# Side-chain swaps in a minibinder against an Actinomycetes antitoxin

The target is an antitoxin from Actinomycetes.

Target sequence: MTAITATEARKNLFGLVSQVNKDHTIVEIVSKNGNAVLLSKDDYDSIMETAYLLSSPANARRLFRSLEATRRGEYTERELIE

Starting binder: SKHPPLSKAQEKNLYRGIIDASAKFAGRPSRVFLRDYRAFERTGKPGPLFKQLLSIMYAIEDQ

However plausible they look, the structures and binding effects described here are all predictions, not measurements.

## Q10I, I56F and E61Y

Against the starting binder, our first reference, the mutant with Q10I, I56F and E61Y loses heavily on predicted affinity. In the reference, Q10 in helix 1 hydrogen-bonds to the backbone of target T70. In helix 3, I56 rests on target L54 and E61 forms a salt bridge with target R71.

Isoleucine's side chain cannot hydrogen-bond, tyrosine lacks the negative charge, and phenylalanine needs more room. Any of these could matter, but the mutant cannot be placed reliably on the target.

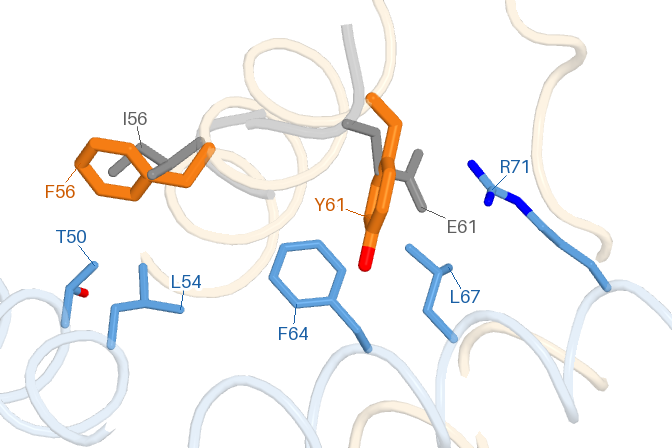
E61Y and I56F overlaid on the reference pose near target L54, F64 and R71, with old side chains gray, new ones orange and target residues blue. In every panel, a dashed line is a polar contact in that particular model; the description keeps to bonds found in a majority of the models.

## L14F, L49A and Y58I

With L14F, L49A and Y58I in place, the target is predicted to be engaged far worse than by the reference. Binder L14 and Y58 originally meet at target L67 from helices 1 and 3, while binder L49 touches target S46. Reshaping both partners of L67 may spoil a close hydrophobic fit, though no dependable model shows the new contacts.

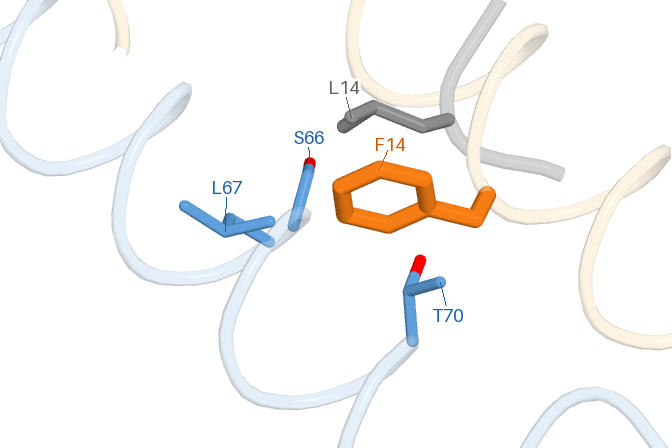
L14F overlaid on the reference pose beside target S66, L67 and T70.

## Q10E, V32T and M57L

For this binder, combining Q10E, V32T and M57L hinders predicted binding. E10 still touches target T70 but loses the backbone hydrogen bond, plausibly because glutamate lacks glutamine's donor group. In helix 2, T32 only grazes target D42 and S46, where valine sat firmly. L57 keeps methionine's hydrophobic partners, but binder E61 slips off target F64. The cost may be shared among the swaps.

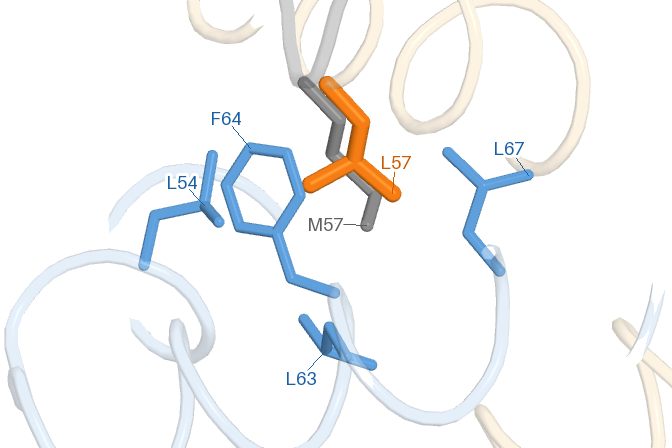
M57L among target L54, L63, F64 and L67.

## A21H and M57R

The mutant with A21H and M57R falls far behind the reference on computed affinity. Binder A21 nestles against target R62 and L63, and binder M57 lies across target L63, F64 and L67. The mutant's placement is uncertain, but histidine probably crowds a tight spot, and arginine would bring a charge into a greasy patch.

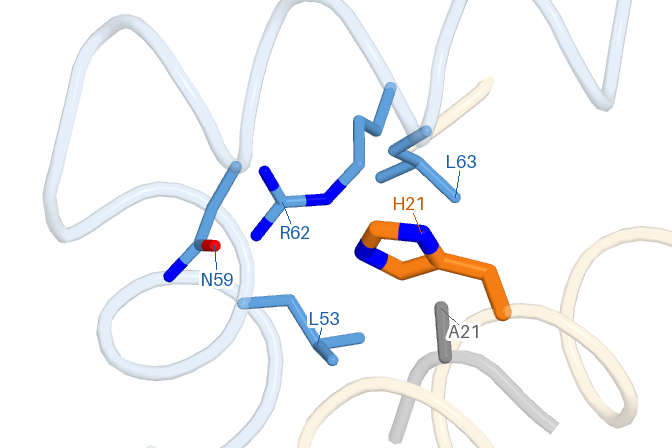
A21H near target N59, R62 and L63.

## H3Q, S22K and A26M

With H3Q, S22K and A26M, modelled engagement is much poorer than with the reference. Binder H3, in a loop, originally hydrogen-bonds to target R71. In helix 1, S22 hydrogen-bonds to target E49 and A26 brushes target Y52. Lysine might complement E49's charge, but both it and methionine are much longer than the residues they replace. Without a trustworthy structure, crowding remains a guess.

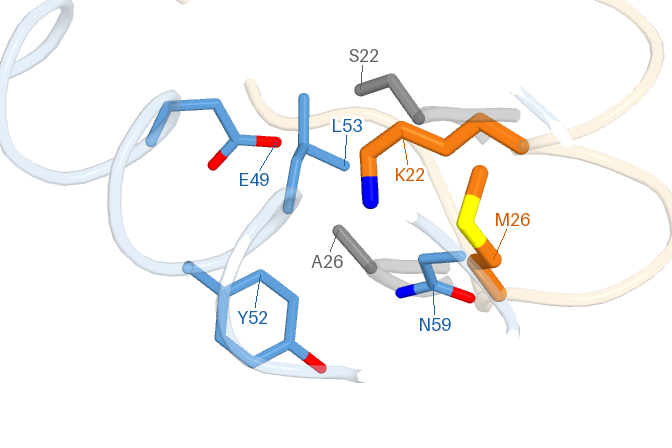
S22K and A26M near target E49, Y52 and L53.

## H3E, A21F and S30A

Together, H3E, A21F and S30A severely hinder predicted binding, and no clear bound arrangement emerges. Glutamate could in principle suit target R71, while alanine removes a loop hydroxyl beside target E49. As with histidine earlier, a ring at binder position 21 may not fit against target R62 and L63, although neither ring is tested alone.

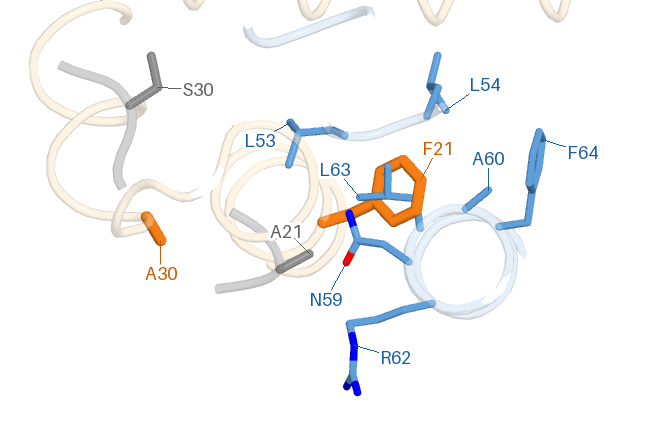
A21F and S30A overlaid on the reference pose, with target L53, R62 and L63.

## R35M and Q52I

Against the reference, the mutant with R35M and Q52I wins on predicted affinity by a wide margin. In helix 3, Q52 only skims the target, whereas I52 settles onto target I47 and T50, whose nonpolar groups suit a branched hydrocarbon. The backbone of binder L49 also gains a hydrogen bond to target S46.

In helix 2, M35 gives up arginine's salt bridge with target D42 and finds no lasting partner, so position 52 is the likelier source of the gain. Both swaps enter the reference.

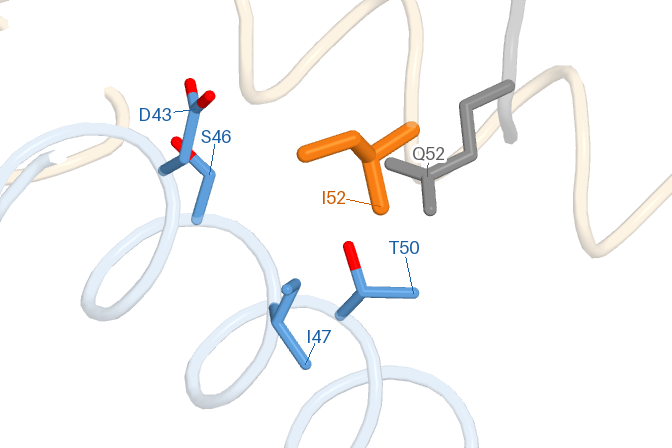
Q52I beside target S46, I47 and T50.

## H3W, R16D and F25G

With H3W, R16D and F25G in place, the target is expected to be held far more weakly. Binder H3 and R16 make only glancing contacts in the reference, but F25 in helix 1 spreads over target Y52, L53, S56 and N59. Glycine removes that ring and tends to destabilize helices, and D16 might repel target E79. No reliable pose is available to check either idea.

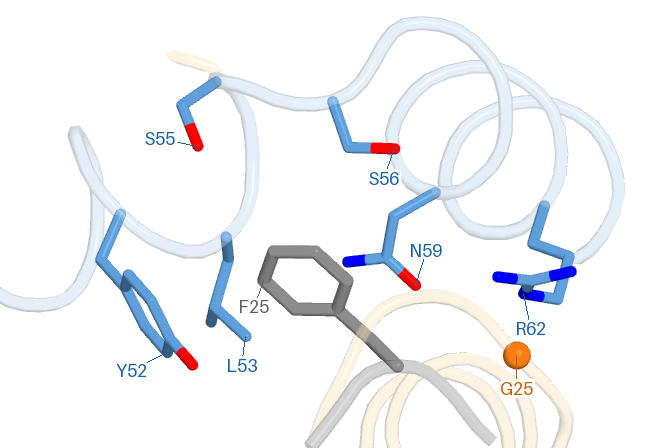
F25G overlaid on the reference pose near target Y52, L53, S56 and N59.

## S30D

On its own, S30D greatly hinders computed binding. In the current reference, this loop serine hydrogen-bonds to target E49. The mutant's contacts are unresolved, but replacing a hydrogen-bond donor with a negative charge beside a glutamate probably turns attraction into repulsion.

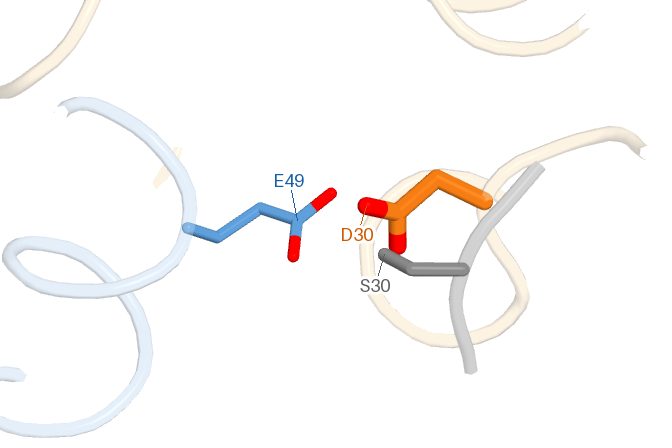
S30D overlaid on the reference pose beside target E49.

## Q10Y, R16L and E61W

The mutant with Q10Y, R16L and E61W loses badly to the reference on predicted affinity. It removes the amide that bonds to target T70 and the carboxylate that pairs with target R71, putting bulky aromatics in their places. Binder R16 has little to lose, only grazing target E79. The new contacts cannot be modelled with confidence, and the swaps' effects cannot be separated.

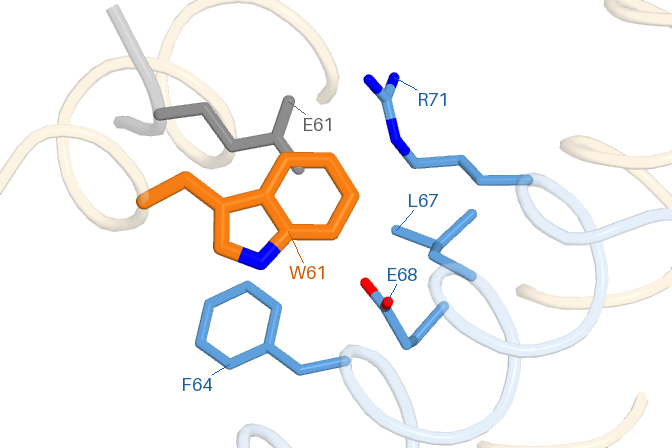
E61W near target F64, L67, E68 and R71.

## Q10Y, K12F and I18T

With Q10Y, K12F and I18T, all in helix 1, predicted engagement falls far below the reference's. Binder Q10 is again taken from target T70, and a ring replaces the flexible K12 against target L80. Threonine offers target L63 less hydrophobic surface than binder I18 does. Each is a plausible cost, though the mutant has no convincing pose.

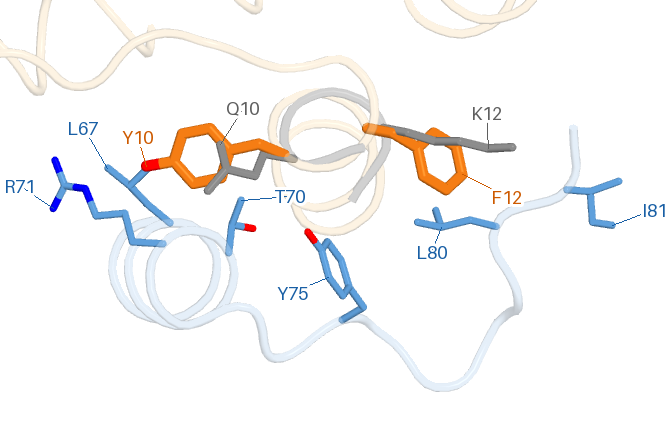
Q10Y and K12F overlaid on the reference pose near target T70, Y75 and L80.

## A23R

For this binder, A23R helps predicted binding and joins the reference. Neither alanine nor arginine at this helix 1 position keeps a stable contact with the target here, so the contacts do not explain the gain.

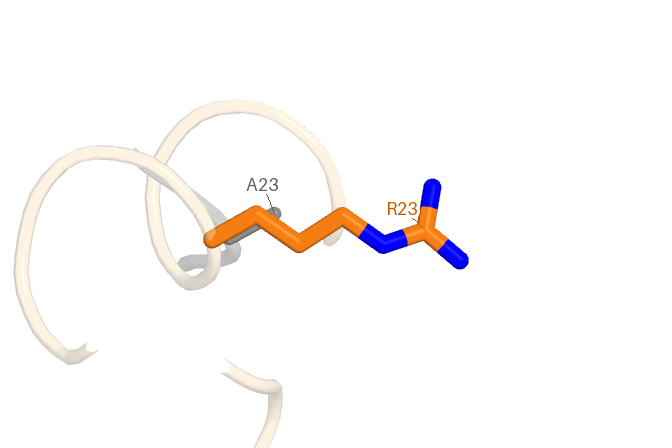
A23R, with no target residue close enough to draw.

## F25N

Against the reference, the F25N mutant loses on modelled affinity. Asparagine hydrogen-bonds to target S56 and still touches N59, but gives up the ring's packing against target Y52 and L53. The polar bond apparently does not repay the lost hydrophobic coverage.

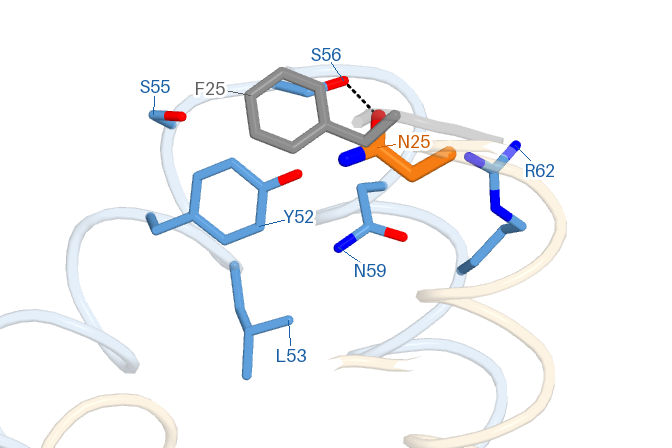
F25N beside target Y52, L53, S56 and N59.

## M35R and I52Q

With M35R and I52Q restoring their starting residues, the target is predicted to be engaged worse than by the reference. R35 regains its salt bridge with target D42, and Q52 hydrogen-bonds to target T50 and the backbone of I47. These polar contacts seem to be worth less than isoleucine's packing.

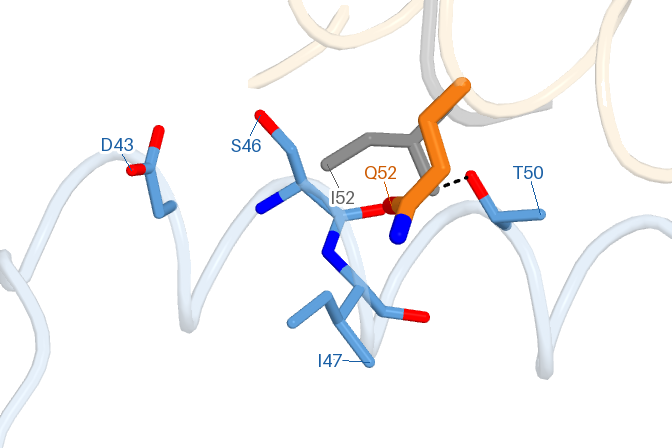
I52Q near target D43, S46, I47 and T50.

## I52Q

Alone, I52Q sharply hinders predicted binding. Glutamine again hydrogen-bonds to target I47 and T50, but binder L49 loses its backbone bond to target S46, and binder V32 leaves target E49. An amide must shed water to enter an interface, which may cancel the value of its new bonds.

This isolates I52 as a major contributor. The milder loss when R35 also returns suggests that M35 is no advantage in itself.

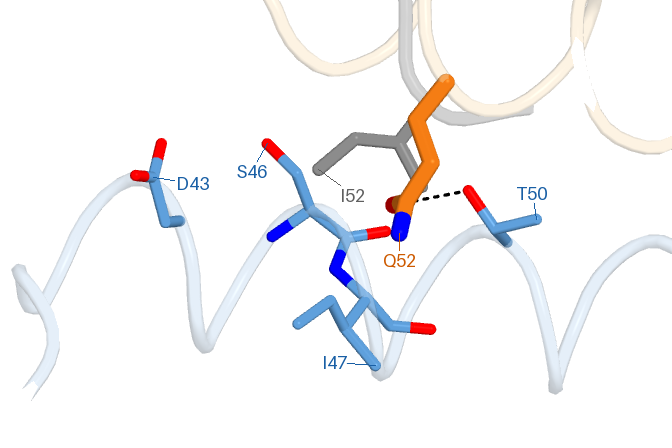
I52Q beside target S46, I47 and T50.

## L49A

The L49A mutant roughly ties with the reference on predicted affinity and is not kept. Alanine in helix 3 loses leucine's contact with target E49 but retains the packing and backbone hydrogen bond with target S46. Binder V32 leaves target D45, while binder F33 gains contact with target E49 and L53, so losses and gains may balance.

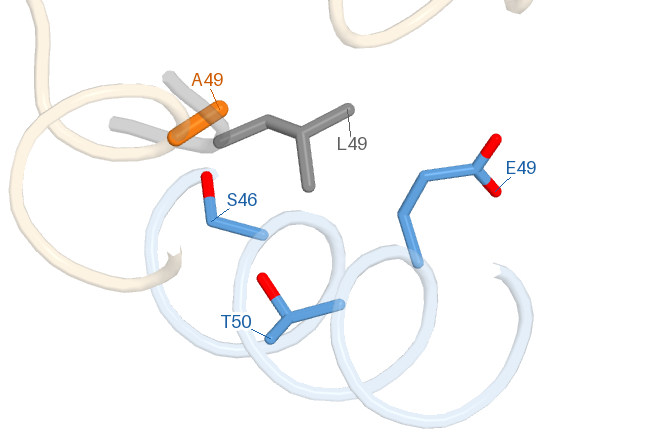
L49A near target S46, E49 and T50.

## R16L, L49A and I56V

With R16L, L49A and I56V in place, the target is predicted to be engaged better, and this mutant becomes the reference. Where R16 has no lasting partner, L16 lies along target loop residues R78, E79 and L80. Nearby, binder K12 gains a hydrogen bond to the backbone of target R78 and a salt bridge with E79.

A49 still holds target S46, and V56 keeps target T50 and L54. The new loop contacts point toward R16L, but no mutant isolates it, and it does not rescue the earlier combination with Q10Y and E61W.

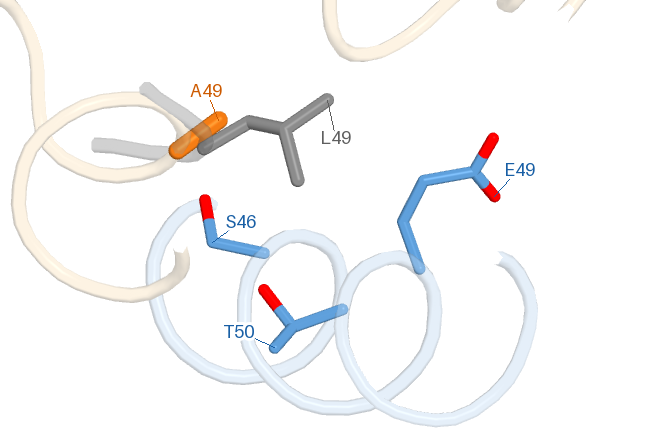
L49A beside target S46, E49 and T50.

## A49L

In this setting, A49L hinders computed binding. Leucine reaches target E49 again, but helix 1 pays a price: binder N13 loses its hydrogen bond to target R78, and binder F25 and A26 lose target L53 and Y52, respectively. The larger residue may shift how the binder sits. Since alanine and leucine tie earlier, the preference appears to depend on the accompanying swaps.

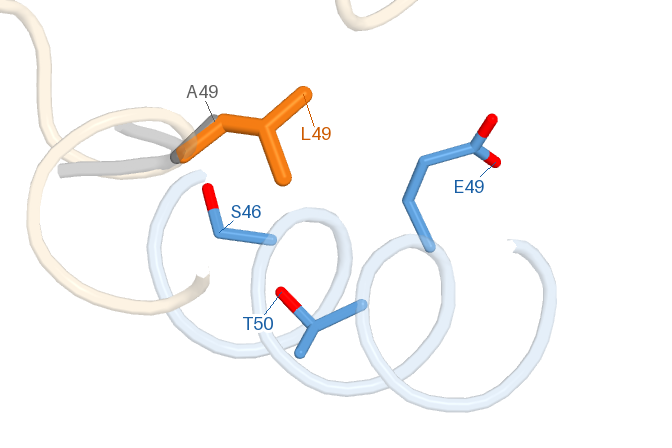
A49L near target S46, E49 and T50.

## I60V

Against the reference, the I60V mutant is about level on predicted affinity, so I60 stays. Either side chain reaches target F64 from helix 3, suggesting that isoleucine's extra carbon adds little. Binder E61 comes near the like charge of target E68 without an evident net cost.

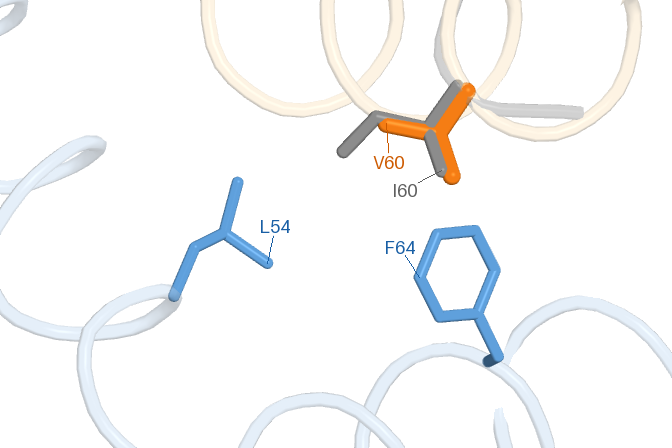
I60V beside target L54 and F64.

## The resulting binder

The best design overall carries R16L, A23R, R35M, L49A, Q52I and I56V, and is predicted to bind far better than the start.

Final sequence: SKHPPLSKAQEKNLYLGIIDASRKFAGRPSRVFLMDYRAFERTGKPGPAFKILLSVMYAIEDQ

Its interface is modelled with confidence. Here binder R23 hydrogen-bonds to the backbone of target I81, a contact not seen when that swap first appears.

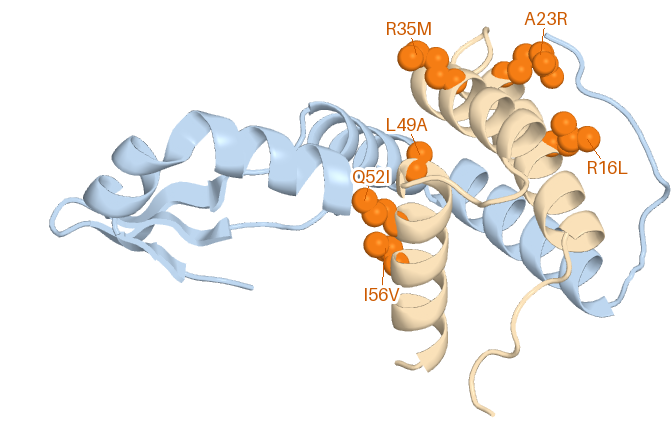
The whole final complex, with the target pale blue, the binder pale orange and side chains that differ from the start as orange spheres.

## What this target wants from a binder

The predictions favor well-fitted hydrophobic side chains along the target's helices. The clearest cases are binder I52 against target I47 and T50, and binder F25 over target Y52 and L53. At both, an amide does worse despite making hydrogen bonds. Binder L14, I18, M57 and Y58 cover the patch around target L63, F64 and L67, though they are only changed in combinations. Position 60 accepts isoleucine or valine, and alanine is preferred at 49 once L16 and V56 are present.

Around this core, the favored design sets L16 and K12 against the target's R78–L80 loop and carries arginine at 23. It keeps matched polar partners: binder S30 with target E49, Q10 with target T70, and E61 with target R71.

The predictions argue most directly against aspartate at binder position 30, glutamine at 52 and asparagine at 25. More tentatively, the combined swaps warn against rings at 21, a charge at 57 and large hydrophobic replacements at 10 or 61.